User: A lysine juts from a helix of the target, a DUF1524 domain-containing protein from Gammaproteobacteria, toward a helical minibinder.

The target is: MIGRLVLLAMFFSIVGCGQDPKSDQVTAIEEWPKEWTYEEGSCQNTETRLLVAEAADFIQWADPEACTIAQGAWQSWGRDAVLPYSVIWVVPLVTSGQAQISGATDWSREKQLEFLNDPDNLIILDTVSAKERGDHGPEQWRPIYKFWCEYAMRWQRVKSHYGLELTAEEQTSLVEMRQACEPDAS

The starting binder is: MSEAIMRLLFEEIDEFRRDSEGRPPGLAAMFQRFKSRINPENTPEEAKRIGIEVLSDASPDELYEFEAVLDYLLDVAEERYERRERRRR

The predicted pose of the binder on its target:
């Protein structure tokens, strides 16, 4: 007699309430770390090391240890100009916004930092070009023509290395830009 | 056409000063001094000359950076003007 009462009570509590939609775990854009990292024993972070490597002229340092840039000159990828420190920015080639819409929705914090500090995923843009590009892919924004080949190759390489997806619109633009890799392919 | 480009330059200077705060220190103040001495009726060449005169006590490095940024902001203003003219045609 006791077992029949327990079985009847169990039928009323489970129907229609046990499912959580999995889609809401994927829709939120998570804020990624916005910090440059340091190698052991160096006062130069990722941004500084990139700017040293890409300098178009001598760098003037704010300090004798060469930790902080005071002045220099860099070629922007968005404008055919060599520009001073105050109007150029080191930015990801594939942004965190791009990465998240391309499959980077469950990366660890460490992988997010690696992606944003990877020298192969870093370019230099002037302030206006950086604002115009935002999170756009190559289907909506392109660097100046002299960087088409390298931008397209690095976009494909970075997305492949990190397991990120390319859309058909991205691929169409990248194919066009990669034609600049072959200056005389008649 | 010169006045329209100079008005766009005024907008670009204001935006630069907001964006560049603390990078490097003092450059935003230099652009405030410059902007206070020019007006929309100046040609770009007159405005550059006035800038050099206003900043004649600046170091060579400061003057170099000022001129490079000013040339950049003028180039941006000219592009904005040309885009607006293309849309009106």
């Amino acid at each position: 007699m006791i077992g029949r009462l327990v079985l009847l009570a169990m039928f009323f509590s489970i129907v229609g309430c046990g499912q959580d939609p999995k889609s809401d775990q994927v829709t939120a854009i998570e804020e990624w770390p916005k910090e440059w990292t340091y190698e052991e024993g160096s006062c130069q972070n990722t941004e500084t090391r990139l700017l040293v490597a890409e300098a178009a002229d001598f760098i003037q340092w704010a300090d004798p240890e060469a930790c902080t840039i005071a002045q220099g000159a860099w070629q922007s990828w968005g404008r055919d100009a060599v520009l001073p420190y105050s109007v150029i920015w080191v930015v990801p080639l594939v942004t965190s916004g791009q990465a998240q819409i391309s499959g980077a929705t469950d990366w660890s914090r460490e992988k997010q930092l690696e992606f944003l500090n990877d020298p192969d995923n870093l370019i230099i843009l002037d302030t206006v070009s950086a604002k115009e590009r935002g999170d756009h892919g190559p289907e909506q924004w392109r660097p100046i023509y002299k960087f088409w080949c390298e931008y397209a190759m690095r976009w494909q390489r970075v997305k492949s290395h990190y397991g990120l997806e390319l859309t058909a619109e991205e691929q169409t633009s990248l194919v066009e830009m990669r034609q600049a890799c072959e200056p005389d392919a008649s | 056409m010169s006045e329209a480009i100079m008005r766009l330059l005024f907008e670009e200077i204001d935006e630069f000063r907001r964006d560049s705060e603390g990078r490097p220190p003092g450059l935003a103040a230099m652009f405030q001094r410059f902007k206070s001495r020019i007006n929309p009726e100046n040609t770009p060449e007159e405005a550059k000359r006035i800038g050099i005169e206003v900043l004649s006590d600046a170091s060579p490095d400061e003057l170099y950076e000022f001129e490079a940024v000013l040339d950049y902001l003028l180039d941006v203003a000219e592009e904005r003007y040309e885009r607006r003219e293309r849309r009106r045609r």

How do they meet?

Reply: That lysine, Lys131, pairs with Glu15 and Asp19 on the binder's first helix. The binder's fourth helix lays Ala68, Val69 and Tyr72 against a target loop that includes Pro84 and Val87. Nothing here is measured: all structures and outcomes come from computational prediction.

User: What happens in a trial combining S20N, M30Y and D61A?

Reply: Predicted affinity rises, and all three swaps carry forward. Asn20 hydrogen-bonds to the backbone of target Ser86, where serine made no steady contact. Tyr30, like the methionine, stays off the target. Ala61 gives up a backbone hydrogen bond with target Gln71 and grazes Gln60. The new bond may help, but no swap is isolated.

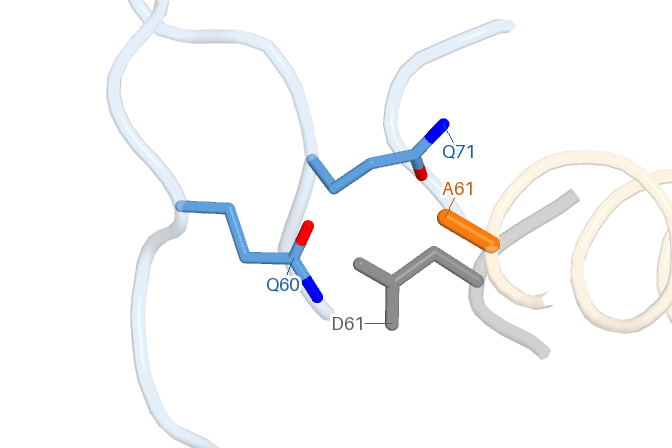
D61A near target Gln60 and Gln71, with the old side chain gray, the new one orange and target residues blue. These views use one predicted model apiece and draw its polar contacts as dashes; the discussion ignores those that don't recur across predictions.

User: And D19E on that running best?

Reply: It is a predicted loss. Glutamate keeps the salt bridge to target Lys131 but loses aspartate's contact with Trp89. The binder shifts, and its Asn20 bond disappears, so the extra length probably disturbs the fit.

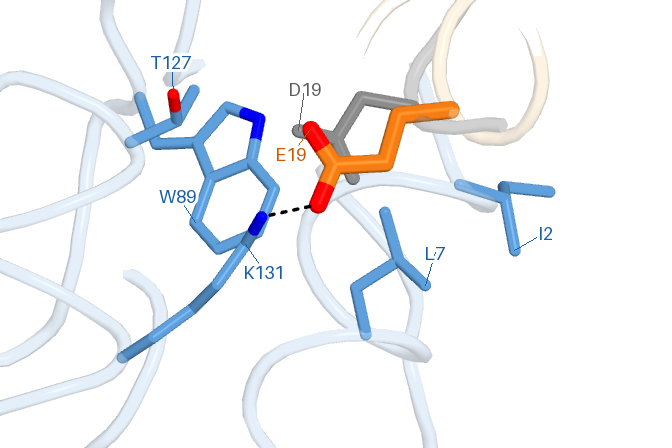
D19E with target Trp89, Thr127 and Lys131.

User: What about E15K?

Reply: Predicted affinity falls sharply, and no reliable binding arrangement emerges. The swap replaces a partner of target Lys131 with another positive charge, which would plausibly repel it.

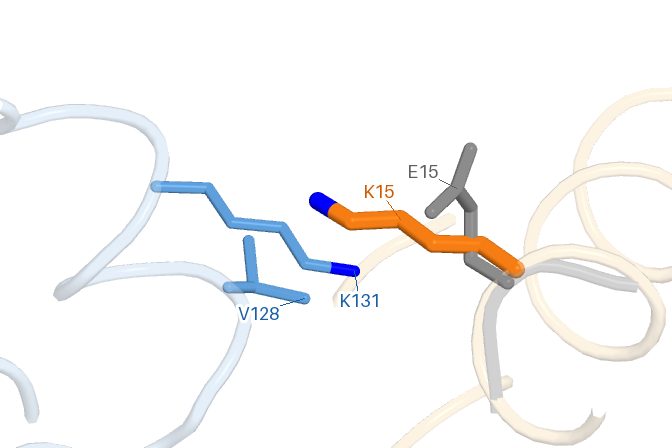
E15K overlaid on the earlier pose, near target Val128 and Lys131.

User: Suppose E15K comes with D19Y and D75W.

Reply: That is a large predicted loss. Both salt bridges to target Lys131 vanish, although Tyr19 lies against Trp89, Thr127 and Lys131. Trp75 meets target Arg79 and Ala81, while the shifted binder brings its Arg83 near the like-charged Arg79. E15K is damaging alone, so the aromatics cannot be judged separately.

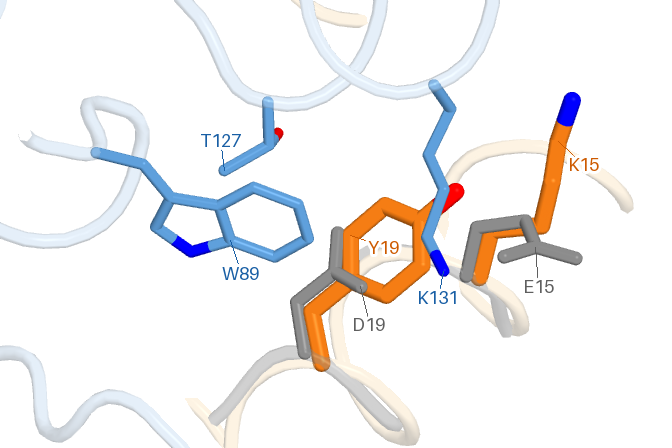
D19Y and E15K near target Trp89, Thr127 and Lys131, with the old binder overlaid on the new pose.

User: How about D19E with R23Y?

Reply: The pair is predicted to be very harmful. Glu19 again keeps target Lys131 and loses Trp89, and Tyr23 lacks arginine's light contact with target Tyr85 and Ser86. The drop exceeds that of D19E alone, suggesting that the arginine matters.

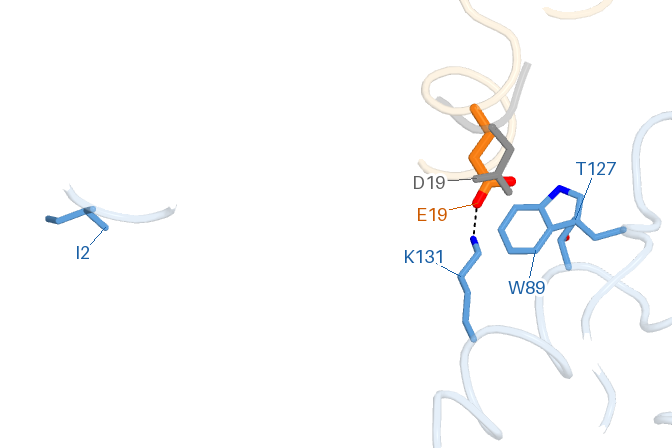
D19E beside target Trp89, Thr127 and Lys131.

User: What does V69F do?

Reply: It causes a steep fall in predicted affinity, leaving no dependable model of the complex. Valine nestles against target Val87, and a phenyl ring is probably too bulky there.

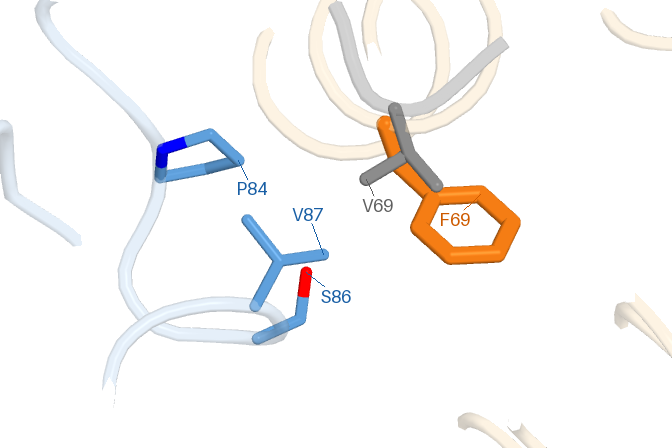
V69F with target Pro84, Ser86 and Val87.

User: And Y72L, D75Q and R83Y together?

Reply: The predicted loss is large. Tyr72 touches target Arg79, Leu83, Val87, Asp126 and Val128, and hydrogen-bonds to Asp126 and the Val128 backbone. Leucine retains only Arg79 and Val87. Gln75, like aspartate, skims target Arg79, while Tyr83 forfeits a salt bridge to target Glu132. Losing Tyr72 is a likely cause, though the swaps are confounded.

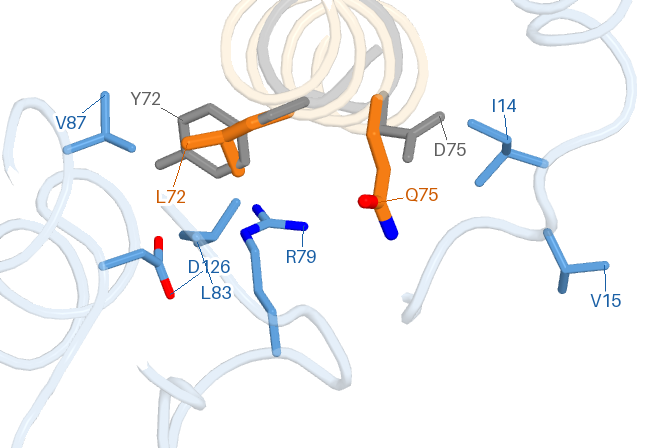
Y72L and D75Q near target Arg79, Leu83, Val87 and Asp126, with the old binder overlaid on the new pose.

User: What about Y72K alone?

Reply: It is predicted to be severely harmful, and the binder finds no convincing placement. Lysine could in principle pair with target Asp126, but that apparently cannot replace a broad ring tipped with a hydroxyl.

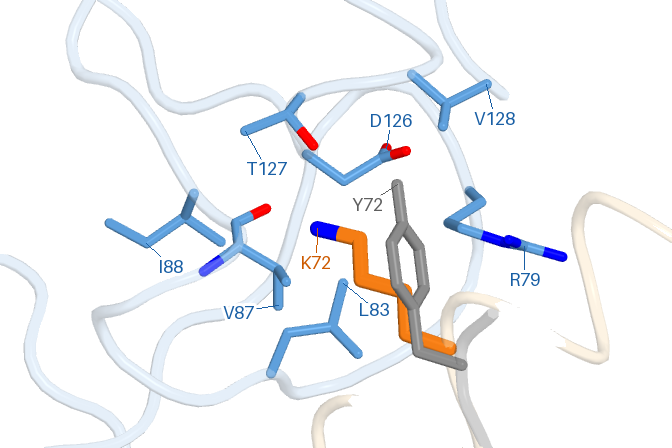
Y72K overlaid on the earlier pose, among target Arg79, Leu83, Val87, Asp126 and Val128.

User: How does A68V fare?

Reply: Predicted affinity holds level, so the running best stays. Valine rests on target Pro84 as alanine does, though the binder sits differently. The added bulk brings no evident benefit.

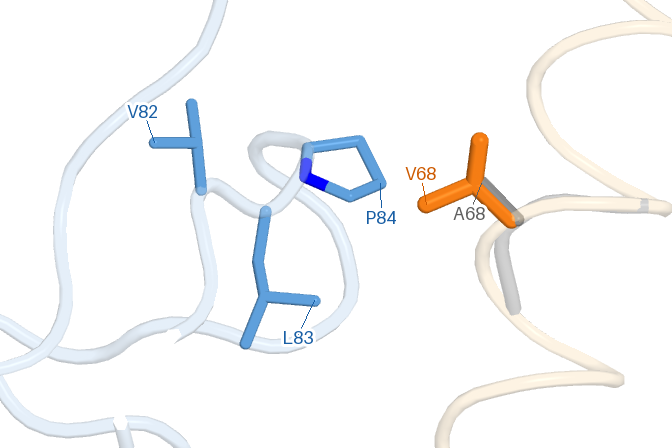
A68V near target Val82, Leu83 and Pro84, with the old binder overlaid on the new pose.

User: And L27V with Y64V?

Reply: This is a predicted gain, and both swaps are kept. Val27, in the second helix, drops leucine's faint contact with target Ser86, and neither residue at binder position 64 steadily touches the target. The binder takes a different pose, but the contacts do not explain the gain.

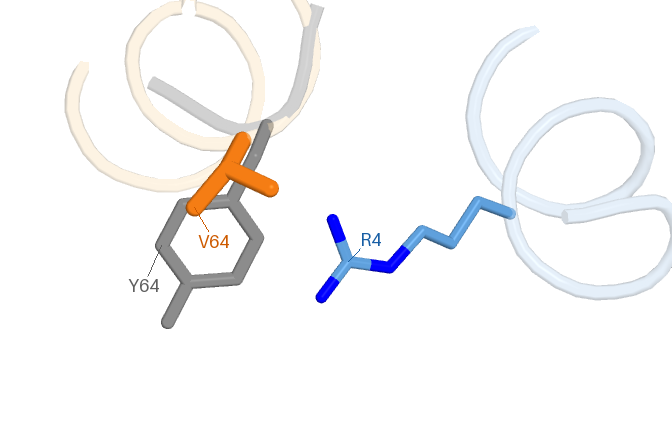
Y64V near target Arg4, with the old binder overlaid on the new pose.

User: What comes of P24H?

Reply: It is predicted to be helpful and joins the running best. In the loop after the binder's first helix, proline makes no lasting target contact, whereas histidine lies against target Tyr85 and Ser86 in a changed pose. That added surface, or a more flexible loop, may be responsible.

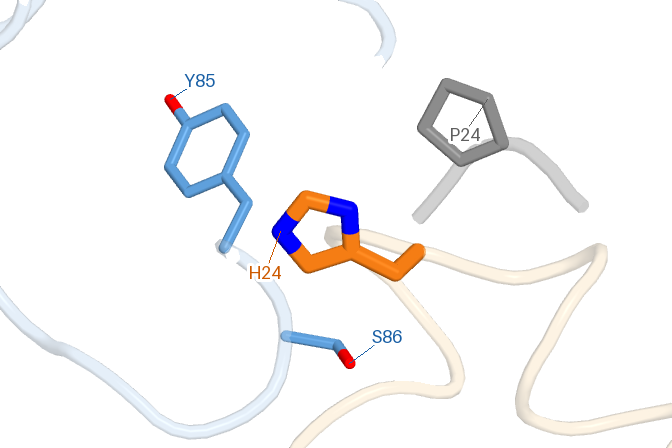
P24H with target Tyr85 and Ser86, with the old binder overlaid on the new pose.

User: What about A68G?

Reply: It is predicted to be harmless, but is not kept. Glycine only brushes target Pro84. The binder's Glu65 gains a hydrogen bond to the target's Ser86 backbone while its Arg23 loses one to Tyr85, perhaps an even trade.

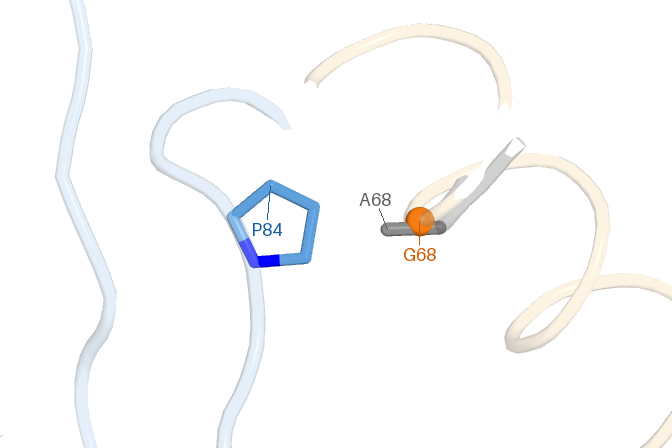
A68G beside target Pro84.

User: And F16V with R87E?

Reply: Predicted affinity stays about the same, and neither is adopted. Valine hardly reaches target Ser86 and Val87, which phenylalanine covers, and the binder's Asp19 loses its salt bridge. Binder Arg23 and His24 rearrange their contacts, possibly compensating. Binder position 87 stays clear of the target with either charge.

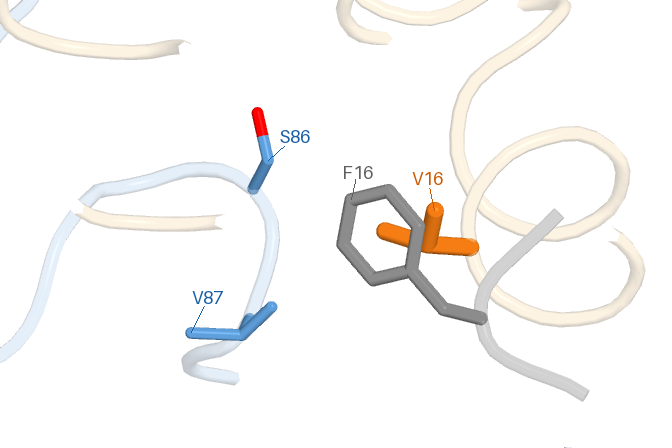
F16V with target Ser86 and Val87.

User: What does E21M with R83M give?

Reply: The prediction is neutral, leaving the running best in place. Binder loop position 21 has no steady contact either way. Binder Arg83 by now only grazes target Glu132, so methionine presumably sacrifices little.

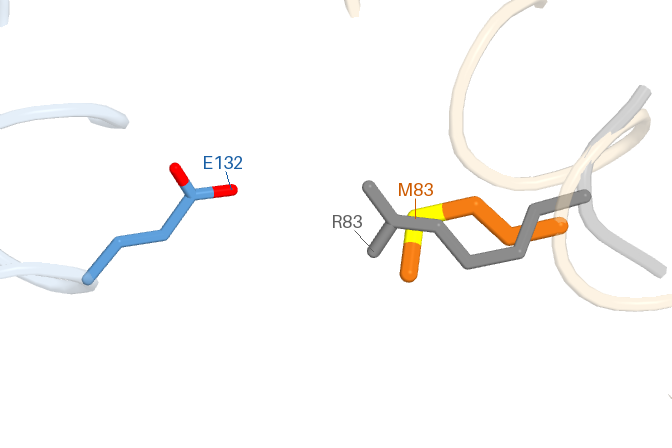
R83M near target Glu132.

User: How about A4V, F16V and I52E?

Reply: There is no clear predicted change, so none carries forward. Binder positions 4 and 52 remain off the interface. Val16 again loosens contact with target Ser86 and Val87, and the shifted binder brings its Val64 against target Gln71.

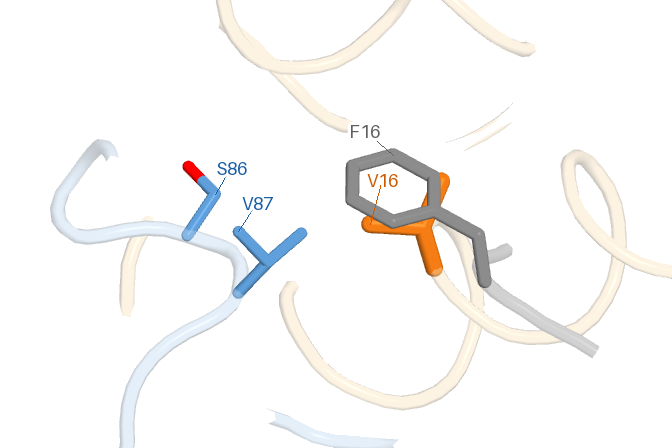
F16V near target Ser86 and Val87.

User: And F16V by itself?

Reply: It is predicted to be harmless, and the running best stands. Contact with target Ser86 and Val87 thins, and the Asp19 salt bridge goes. Meanwhile binder Arg23 settles against target Tyr85, and His24 hydrogen-bonds to the backbone of target Ala70. The binder's loop seems able to make up for the missing ring.

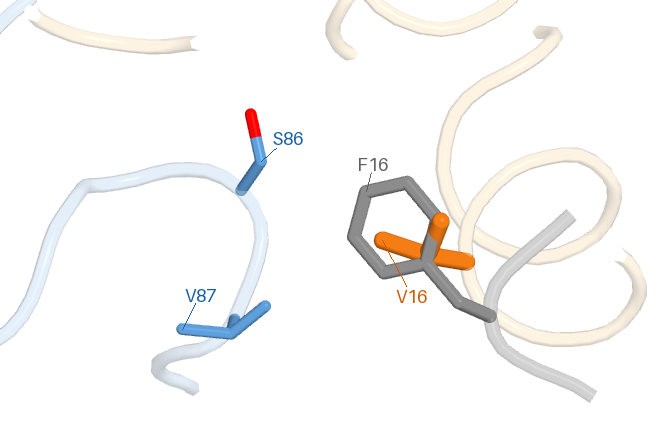
F16V facing target Ser86 and Val87.

User: What if F16V comes with S36D and A68G?

Reply: Predicted affinity is again about unchanged, and the swaps are set aside. Binder position 36 stays off the target, while Val16 and Gly68 make only glancing contact with the target's Ser86, Val87 and Pro84. Even together, the smaller residues appear tolerated.

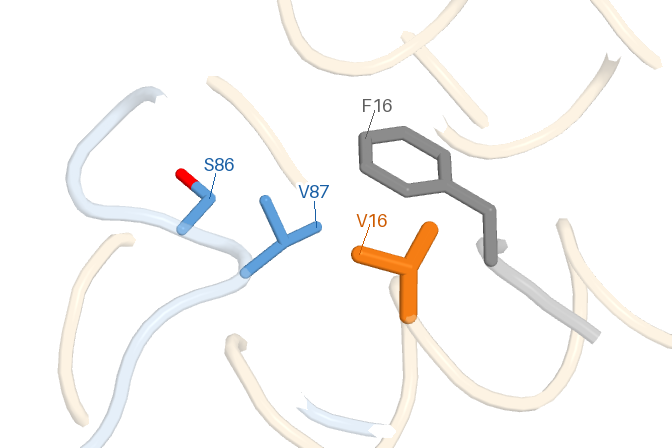
F16V alongside target Ser86 and Val87.

User: Which design is best overall?

Reply: The one carrying S20N, P24H, L27V, M30Y, D61A and Y64V. Its interface is modelled with confidence, and its predicted affinity is far above the start's.

Its sequence is: MSEAIMRLLFEEIDEFRRDNEGRHPGVAAYFQRFKSRINPENTPEEAKRIGIEVLSDASPAELVEFEAVLDYLLDVAEERYERRERRRR

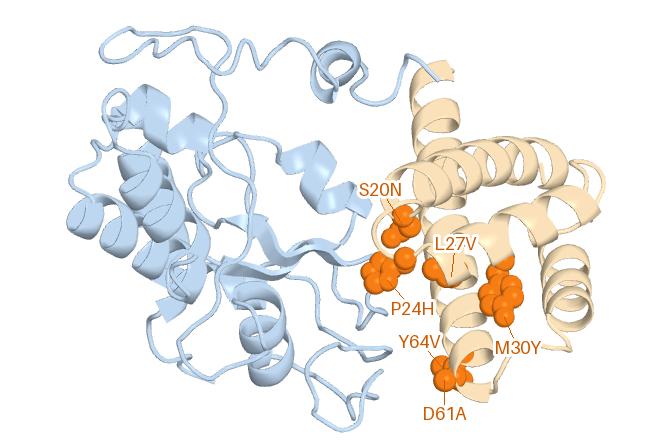
The final complex, with the target pale blue, the binder pale orange and the changed side chains as orange spheres.

User: What does this target want from a binder?

Reply: The predictions favor Glu15 opposite target Lys131, with the short Asp19 alongside to meet Trp89, although the Asp19 salt bridge itself seems dispensable. They favor a compact hydrophobic residue at binder position 69 against target Val87. At 72 they favor tyrosine, whose ring spans the target's Leu83 and Val87 while its hydroxyl reaches Asp126.

The target's exposed backbone from Tyr85 to Ile88 appears to suit hydrogen bonds from binder Asn20 and Arg23, with His24 resting nearby, though only His24 is tested alone. Binder positions 16 and 68 tolerate size changes. The predictions argue against lysine at binder position 15, lengthening Asp19, a bulky ring at 69, and giving up Tyr72 or, less certainly, Arg23.